# Minibinder mutations at the interface with a Clp protease subunit

The target was the ATP-dependent Clp protease proteolytic subunit from Algicella marina.

Target sequence: MESSLDTEEKTEEAAGTPSRIAEKLLNARQVVICEEINQKMAKRVVAELLALAAISDDPITLFINSQGGHVEAGDTIHDIIKFIKPVVKVIGTGWVASAGTHIFLAADKENRVCLPNTRFLIHQPSGGIGGKVTDIAIQAVQIERMRERLAKVIADATGMDIEQVRKDIERDKWLTTDEAIEYGILARVITTQADLA

Starting binder sequence: ESLSQRYLKAFLELAEKIEEILGDVNLYIENIDDGYIYINIKISDEERKRLIDELGLEIEEEDDFTAYKWKKDDITLKVLERR

Predicted starting complex, target first:
């Protein structure tokens, strides 16, 4: 149909530039998250990580700038990072918040770094619940489980006491780069590409 | 037992009490940390009066809406009707 062909023609003509960038990133073993966390981007990121792992065991670099979003989408990226054989070096930039921090913390501490103007946010999941009373009760149990699991991920990745983490994530906790290093979220700030070596 | 956990427990208790009075209704909590619970249907004046009287709700008039406050220990939740 002509509408399908029109879409494909536009994609092919524009695809040269996006395809060349994507090809160069794949060859450089670099993955970029600069967006809200959701299932669509999680599919892309997981596919990229799996493909890179299939190509070689060399390290992968993951840039992340995200406000967070969908918890399970963040979970799958976090778990895939730990699942694959190549080491994943994560570089925070802009902000690393909520589910974005969860992804960031999947790497070992020595492989967690950020650019100078990066801010970190940790907090427990929020959002609405509703329905009949029995639906609300079910959702409440799941929110409590999710909150405890995320607190444990932070505590394990940072070495912080879990009781302190629970207290800290009760409300939004913003951290500068220096504060995030002190909290155990990352190893150091880097300023140039040469610092990745 | 964080403050958030205490709010969630209070919401569940309040939701159960609302169900006991109104029967099978849909409720909505937009953000569990803000203390608001919404009754997602229109209720009659008689049903509203029963809620207020049986739960001991304190009426709070705002610019654009009326809230009904429910207190449990040091936590206050607000019941609202939504359209």
């Amino acid at each position: 149909m002509e509408s399908s062909l029109d879409t494909e023609e536009k994609t092919e003509e524009a695809a040269g530039t996006p395809s060349r960038i994507a090809e160069k990133l794949l060859n450089a073993r670099q993955v970029v998250i600069c967006e809200e966390i959701n299932q669509k981007m999680a599919k892309r990121v997981v596919a990229e990580l799996l493909a890179l792992a299939a190509i070689s065991d060399d390290p992968i670099t993951l840039f992340i700038n995200s406000q967070g979003g969908h918890v399970e989408a963040g979970d799958t990226i976090h778990d895939i990072i730990k699942f694959i054989k190549p080491v994943v070096k994560v570089i925070g930039t802009g902000w690393v918040a909520s589910a974005g921090t969860h992804i960031f913390l999947a790497a070992d501490k020595e492989n967690r770094v950020c650019l100078p103007n990066t801010r970190f946010l940790i907090h427990q999941p929020s959002g609405g619940i509703g329905g009949k009373v029995t639906d609300i009760a079910i959702q409440a149990v799941q929110i409590e489980r999710m909150r405890e699991r995320l607190a444990k991920v932070i505590a394990d990745a940072t070495g912080m006491d879990i009781e302190q983490v629970r207290k800290d994530i009760e409300r939004d906790k913003w951290l500068t780069t220096d504060e995030a290093i002190e909290y155990g979220i990352l190893a150091r700030v880097i300023t140039t590409q040469a610092d990745l070596a | 037992e964080s403050l958030s956990q205490r709010y969630l427990k209070a919401f569940l208790e309040l939701a159960e009490k609302i169900e006991e009075i109104l029967g099978d209704v849909n409720l909505y909590i937009e953000n569990i940390d803000d203390g608001y619970i919404y009754i997602n249907i229109k209720i009659s004046d008689e049903e509203r009066k029963r809620l207020i009287d049986e739960l001991g709700l304190e009426i709070e008039e705002e610019d654009d809406f009326t809230a009904y406050k429910w207190k449990k220990d040091d936590i206050t939740l607000k019941v609202l009707e939504r359209r």

All structures and all changes in binding described here were computed, and none was checked by experiment.

## The first helix and the adjoining loop

In trial 1, L3->M + L12->A + E19->R made predicted affinity fall sharply. In the binder's first helix, L3 had made a backbone hydrogen bond to target E170, L12 had rested against target I136 and A137, and E19 had touched target V133. The mutant could not be placed reliably. Shortening L12 may have removed hydrophobic packing, though its effect was not isolated.

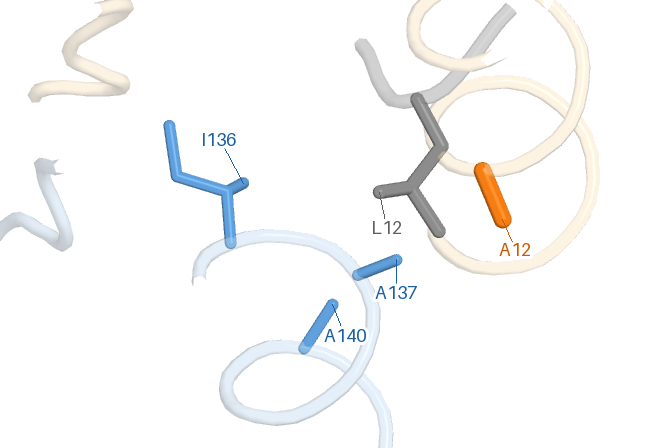
L12->A near target I136, A137 and A140, with the old side chain gray, the new one orange and target residues blue. These views use one predicted model apiece and draw its polar contacts as dashes; a bond that most other predictions lack is treated as absent in the text.

Trial 2 made L27->A + L80->K, and the modelled interface deteriorated badly. Binder loop residue L27 had paired its backbone with target G131 and covered target I136, while strand residue L80 had no lasting target contact. No dependable complex emerged. Alanine may be too short to cover I136, or lysine may have disturbed the binder's fold.

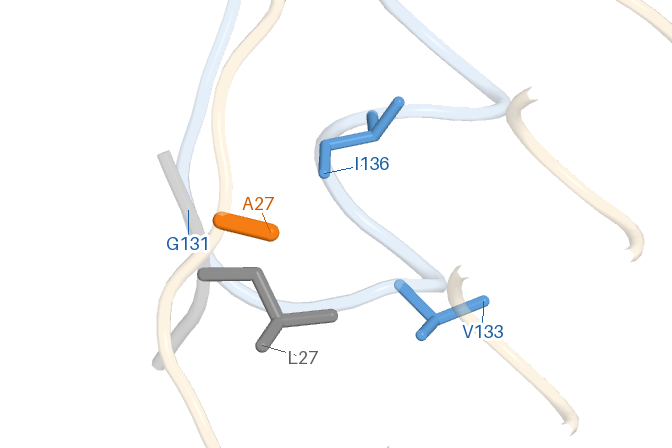
L27->A beside target G131, V133 and I136.

With E30->P in trial 3, predicted affinity rose, and this became the best design so far. Proline kept the loop's backbone hydrogen bond to target G128. Binder N31 and D33 gained hydrogen bonds to target S126, and I32 gained a backbone bond to target G127. Binder Q5 lost its bond to target E144, and Y28 its packing against target G128. Proline restricts the backbone and probably favored a shape that matched the target's loop.

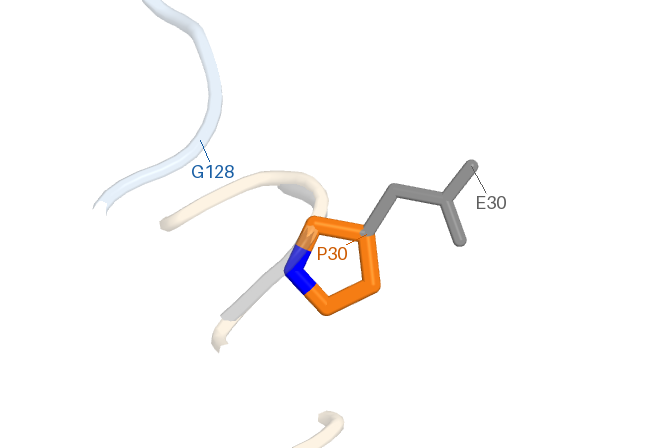
E30->P next to target G128.

Trial 4, D24->S + V25->T, left predicted affinity about the same and was not kept. Serine gave up the binder loop's salt bridge and packing with target K132, while threonine, like valine, only grazed target G131 and K132. Hydrogen bonds from binder S4, N31 and I32 also disappeared. The salt bridge seemed dispensable, although the contacts do not explain why these losses cost so little.

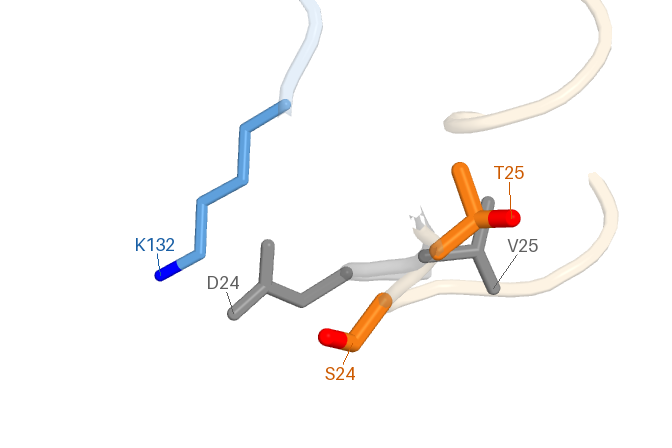
D24->S + V25->T near target K132.

## The helix face at positions 4, 8 and 12

The mutation in trial 5 was L8->E, and the modelled interaction became much weaker. Binder L8 had lain against target A140 and E144. Glutamate still reached A140 but put a negative charge beside E144, a likely source of repulsion. Binder Y28 gained packing, while S4, N31 and I32 lost hydrogen bonds to the target.

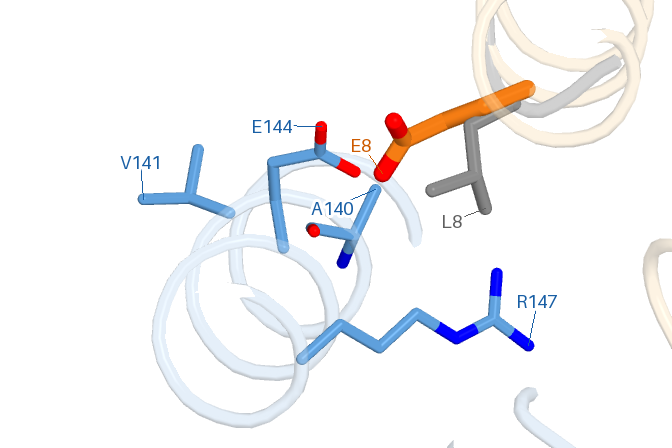
L8->E among target A140, V141, E144 and R147.

In trial 6, S4->H + L12->K caused a steep fall in predicted affinity. Binder S4 had hydrogen-bonded to target Q124 and, through the backbone, to E170, and L12 had covered target I136, A137 and A140. The mutant's placement was uncertain. Histidine may have crowded a small polar site, and lysine would bring charge to a nonpolar patch.

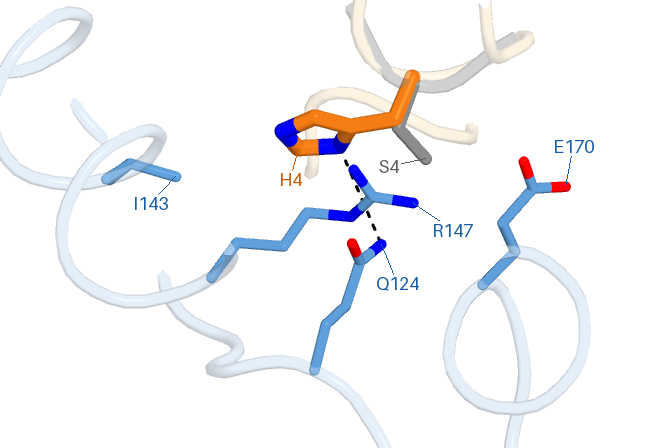
S4->H near target Q124, I143, R147 and E170.

## Loop positions 28 to 32

Trial 7 introduced N31->D + I32->V. The modelled interface improved, and both mutations were carried forward. Binder D31 kept the hydrogen bond to target S126. V32 kept the backbone bond to target G127 and the packing with target I129 and I143, but no longer touched target R147. Aspartate may accept the serine's hydrogen bond more strongly, or valine may fit more easily, but the two were not tested separately.

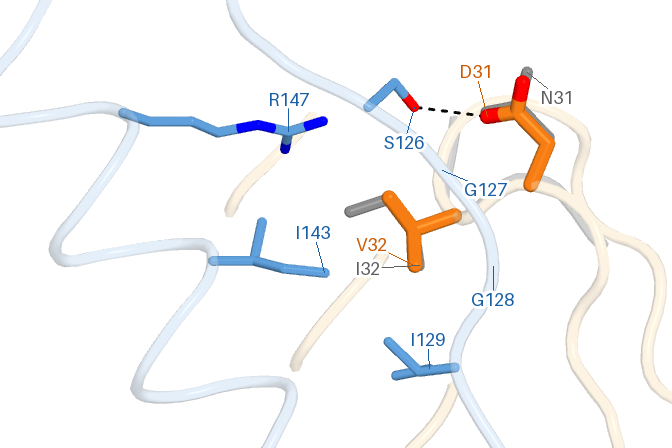
N31->D + I32->V against target S126, G127, I129, I143 and R147.

After Y28->E in trial 8, the modelled interaction was essentially unchanged, so Y28 stayed. Both side chains only skimmed target I129 and G130, which probably explains the tolerance. Binder S2 gained a hydrogen bond to target E170 and N26 gained packing with target G131, without a net benefit.

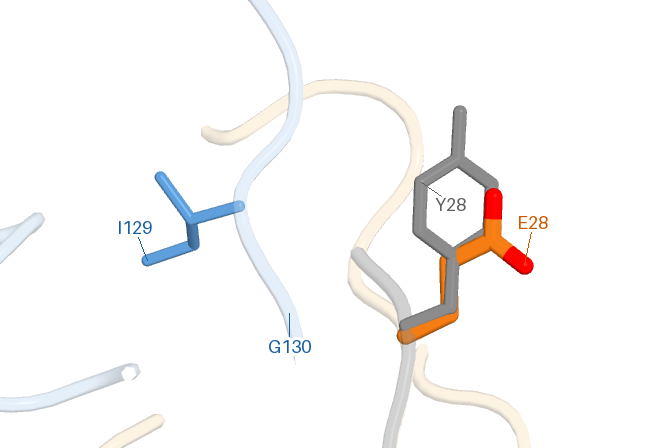
Y28->E beside target I129 and G130.

Trial 9 combined L12->F + D31->N + V32->P, and predicted affinity fell a long way. No trustworthy complex showed what became of the binder's contacts with target I136, S126 or G127. Asparagine had already been tolerated at 31, making the other mutations likelier causes. Phenylalanine may be too bulky for the L12 patch, and proline lacks the amide hydrogen that V32 may have donated to G127.

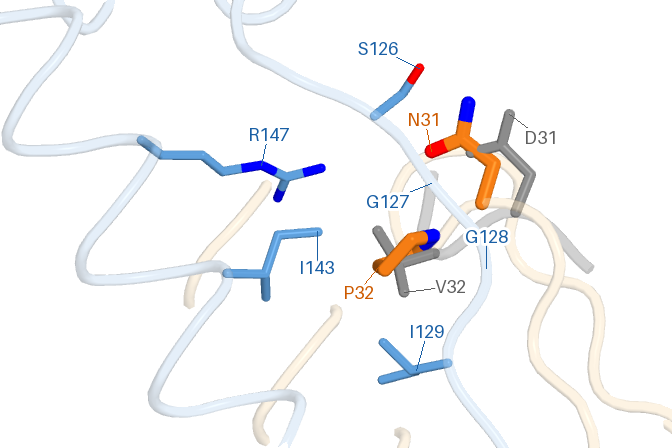
D31->N + V32->P near target S126, G127, I129 and I143.

## Both ends of the interface

With L3->E + L27->H + F65->Y in trial 10, the modelled interface deteriorated greatly. Binder L3 had hardly reached target E170, whereas E3 made a backbone bond to it, placed a like charge beside it and formed a salt bridge with target R171. H27 retained leucine's contacts with target G131 and I136, and strand position 65 stayed off the interface. Binder S4 lost its hydrogen bonds to target Q124 and E170, which may have contributed, as may the more polar side chain against I136.

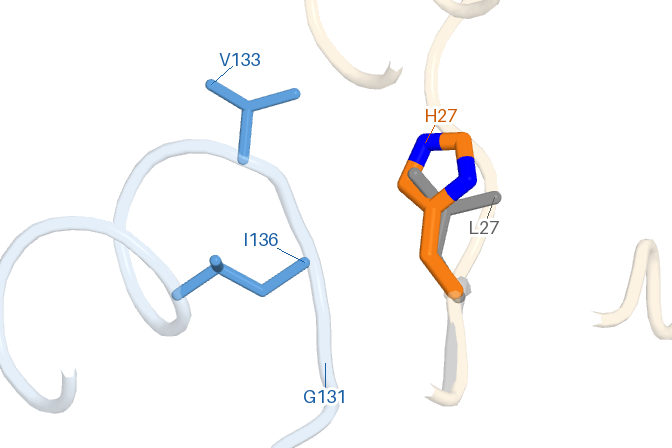
L27->H beside target G131, V133 and I136.

Trial 11 made L3->E + Y7->R + K71->E, and the modelled interaction got stronger. All three entered the best design so far. Binder E3 sat near target E170, and R7, replacing a tyrosine with no stable target contact, sat near target R171. Strand position 71 remained away from the target. Two like-charge pairings do not explain a gain, though E3 and R7, a helical turn apart, might stabilize the binder's helix.

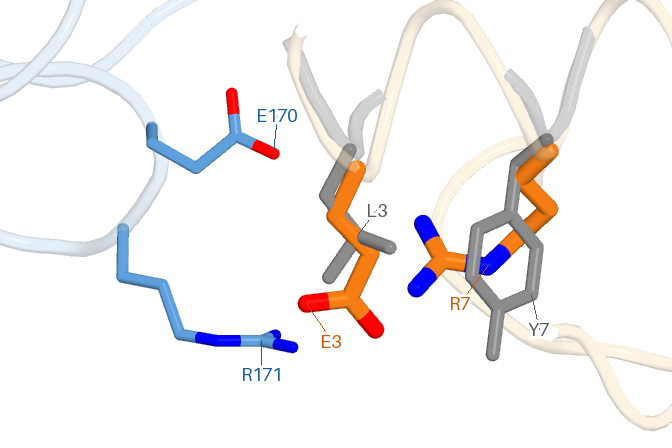
L3->E + Y7->R facing target E170 and R171.

Predicted affinity was next compared for L8->S + V32->L, in trial 12, and it fell. Binder S8 only brushed target E144 and R147, where leucine had packed against E144. L32 still touched target I129 and I143 but lost the backbone bond to target G127. Either loss could account for the decline.

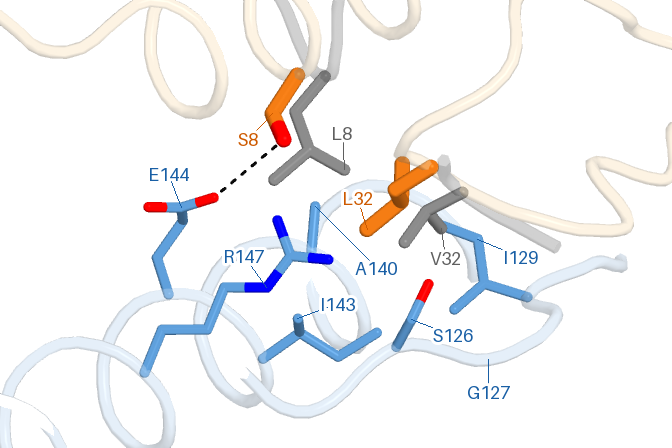
L8->S + V32->L near target G127, I129, I143, E144 and R147.

## Around target I136 and the flanking contacts

In trial 13, L27->H + E58->V made the modelled interaction far weaker. Binder H27 kept the backbone bond to target G131 and the packing with I136, and also touched target K132. Binder E16 and I29 gained packing with target V133 and I136, respectively. Strand position 58 had no persistent target contact before or after, so the contacts alone do not explain the drop.

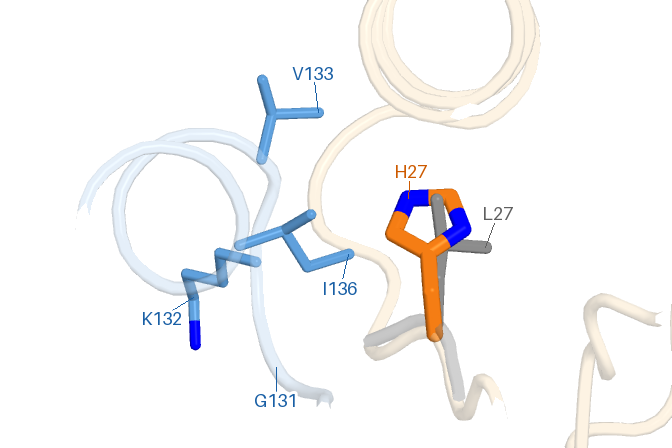
L27->H with target G131, K132, V133 and I136.

Trial 14 tested L27->H alone, and predicted affinity fell, though less steeply than in trial 13. The contacts changed in the same way. Despite touching more of the target, polar histidine was probably a poorer partner than leucine for target I136. The comparison also suggests that E58->V had added a penalty away from the interface.

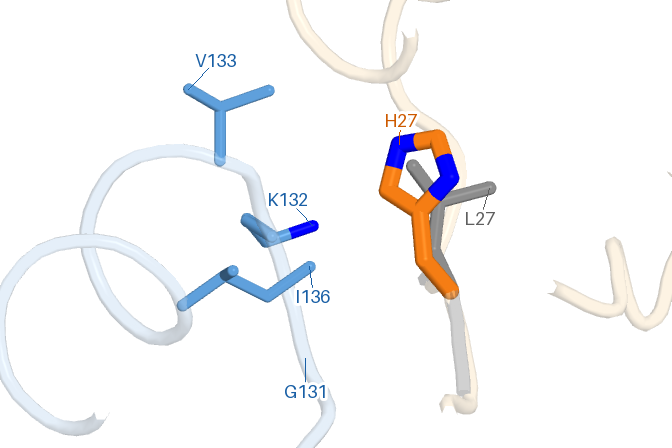
L27->H against target G131, K132, V133 and I136.

Under E16->L + L27->H + I29->Y in trial 15, the modelled interface deteriorated severely, with no reliable binding position. Binder helix residue E16 had only just reached target V133, while loop residue I29 had both paired its backbone with target I129 and packed against it. Tyrosine may have crowded that pairing, adding to the cost of H27.

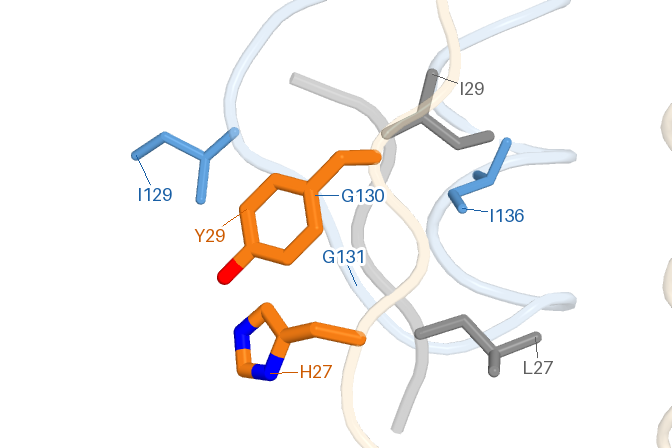
L27->H + I29->Y near target I129, G130, G131 and I136.

Trial 16, Q5->N + V25->K, weakened the modelled interaction. Both binder positions stayed peripheral, 5 near target E144 and 25 near target G131 and K132, and binder L8 even gained packing with target I143. The contacts offer no clear cause. Asparagine favors helices less than glutamine does, and lysine might be repelled by K132.

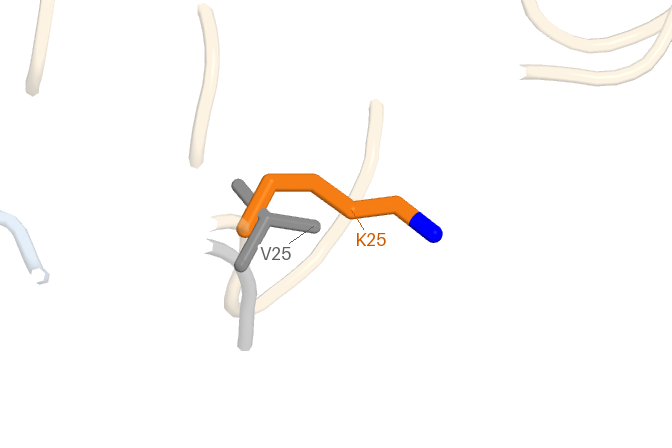
V25->K, with no target residue close enough to be drawn.

In trial 17, L8->G + D33->G sent predicted affinity far down and left the complex poorly defined. Binder L8 had packed against target E144, and D33 had made a hydrogen bond to target S126 and a salt bridge with target R147. Glycine removed both side chains and probably loosened the helix and loop as well.

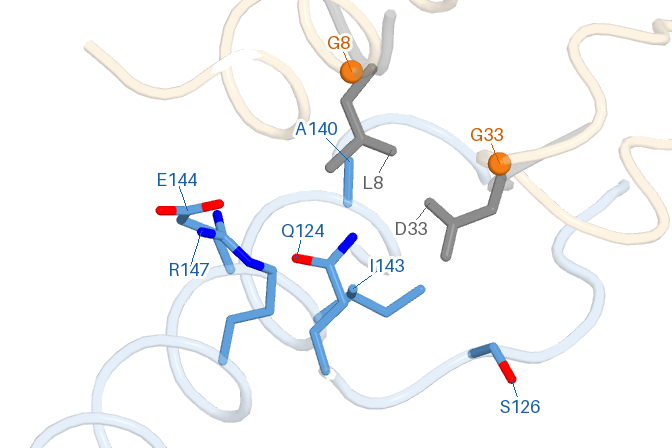
L8->G + D33->G near target S126, A140, E144 and R147.

## What the target wants from a binder

The best design overall came from trial 11 and carried L3->E + Y7->R + E30->P + N31->D + I32->V + K71->E. Its predicted affinity was far above that of the starting binder, and its interface was modelled with confidence.

Final binder sequence: ESESQRRLKAFLELAEKIEEILGDVNLYIPDVDDGYIYINIKISDEERKRLIDELGLEIEEEDDFTAYKWEKDDITLKVLERR

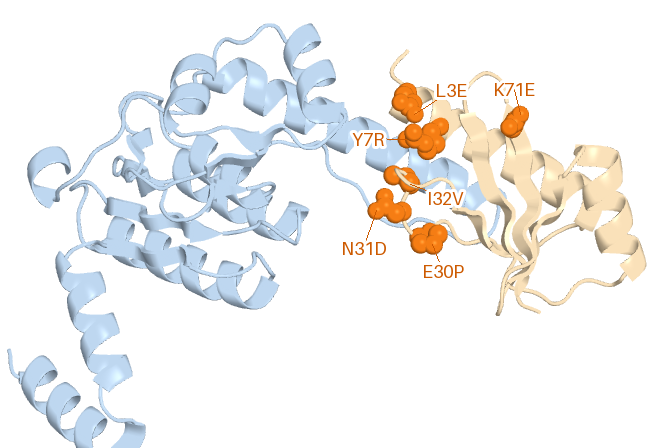
The whole final complex, with the target pale blue, the binder pale orange and side chains that differ from the start shown as orange spheres.

The predictions favored a binder loop whose backbone paired with the target's glycine-rich loop: binder positions 27, 29, 30 and 32 with target G131, I129, G128 and G127, respectively. Proline helped at 30. The best design had aliphatic side chains at 27, 29 and 32, against target I136, I129 and I143, and aspartates at 31 and 33 for target S126, with D33 also pairing with R147. Its helix supplied a small polar S4 for target Q124 and E170, and leucines at 8 and 12 for the surface running from target I136 to E144. Positions 24 and 28 appeared more forgiving.

The clearest things to avoid, according to the predictions, were a negative charge at binder position 8, beside target E144, and histidine in place of L27. Designs that replaced S4, L12, I29 or D33, shrank L8 or L27, or put proline or leucine at 32 also fared worse, although each of those mutations came with others.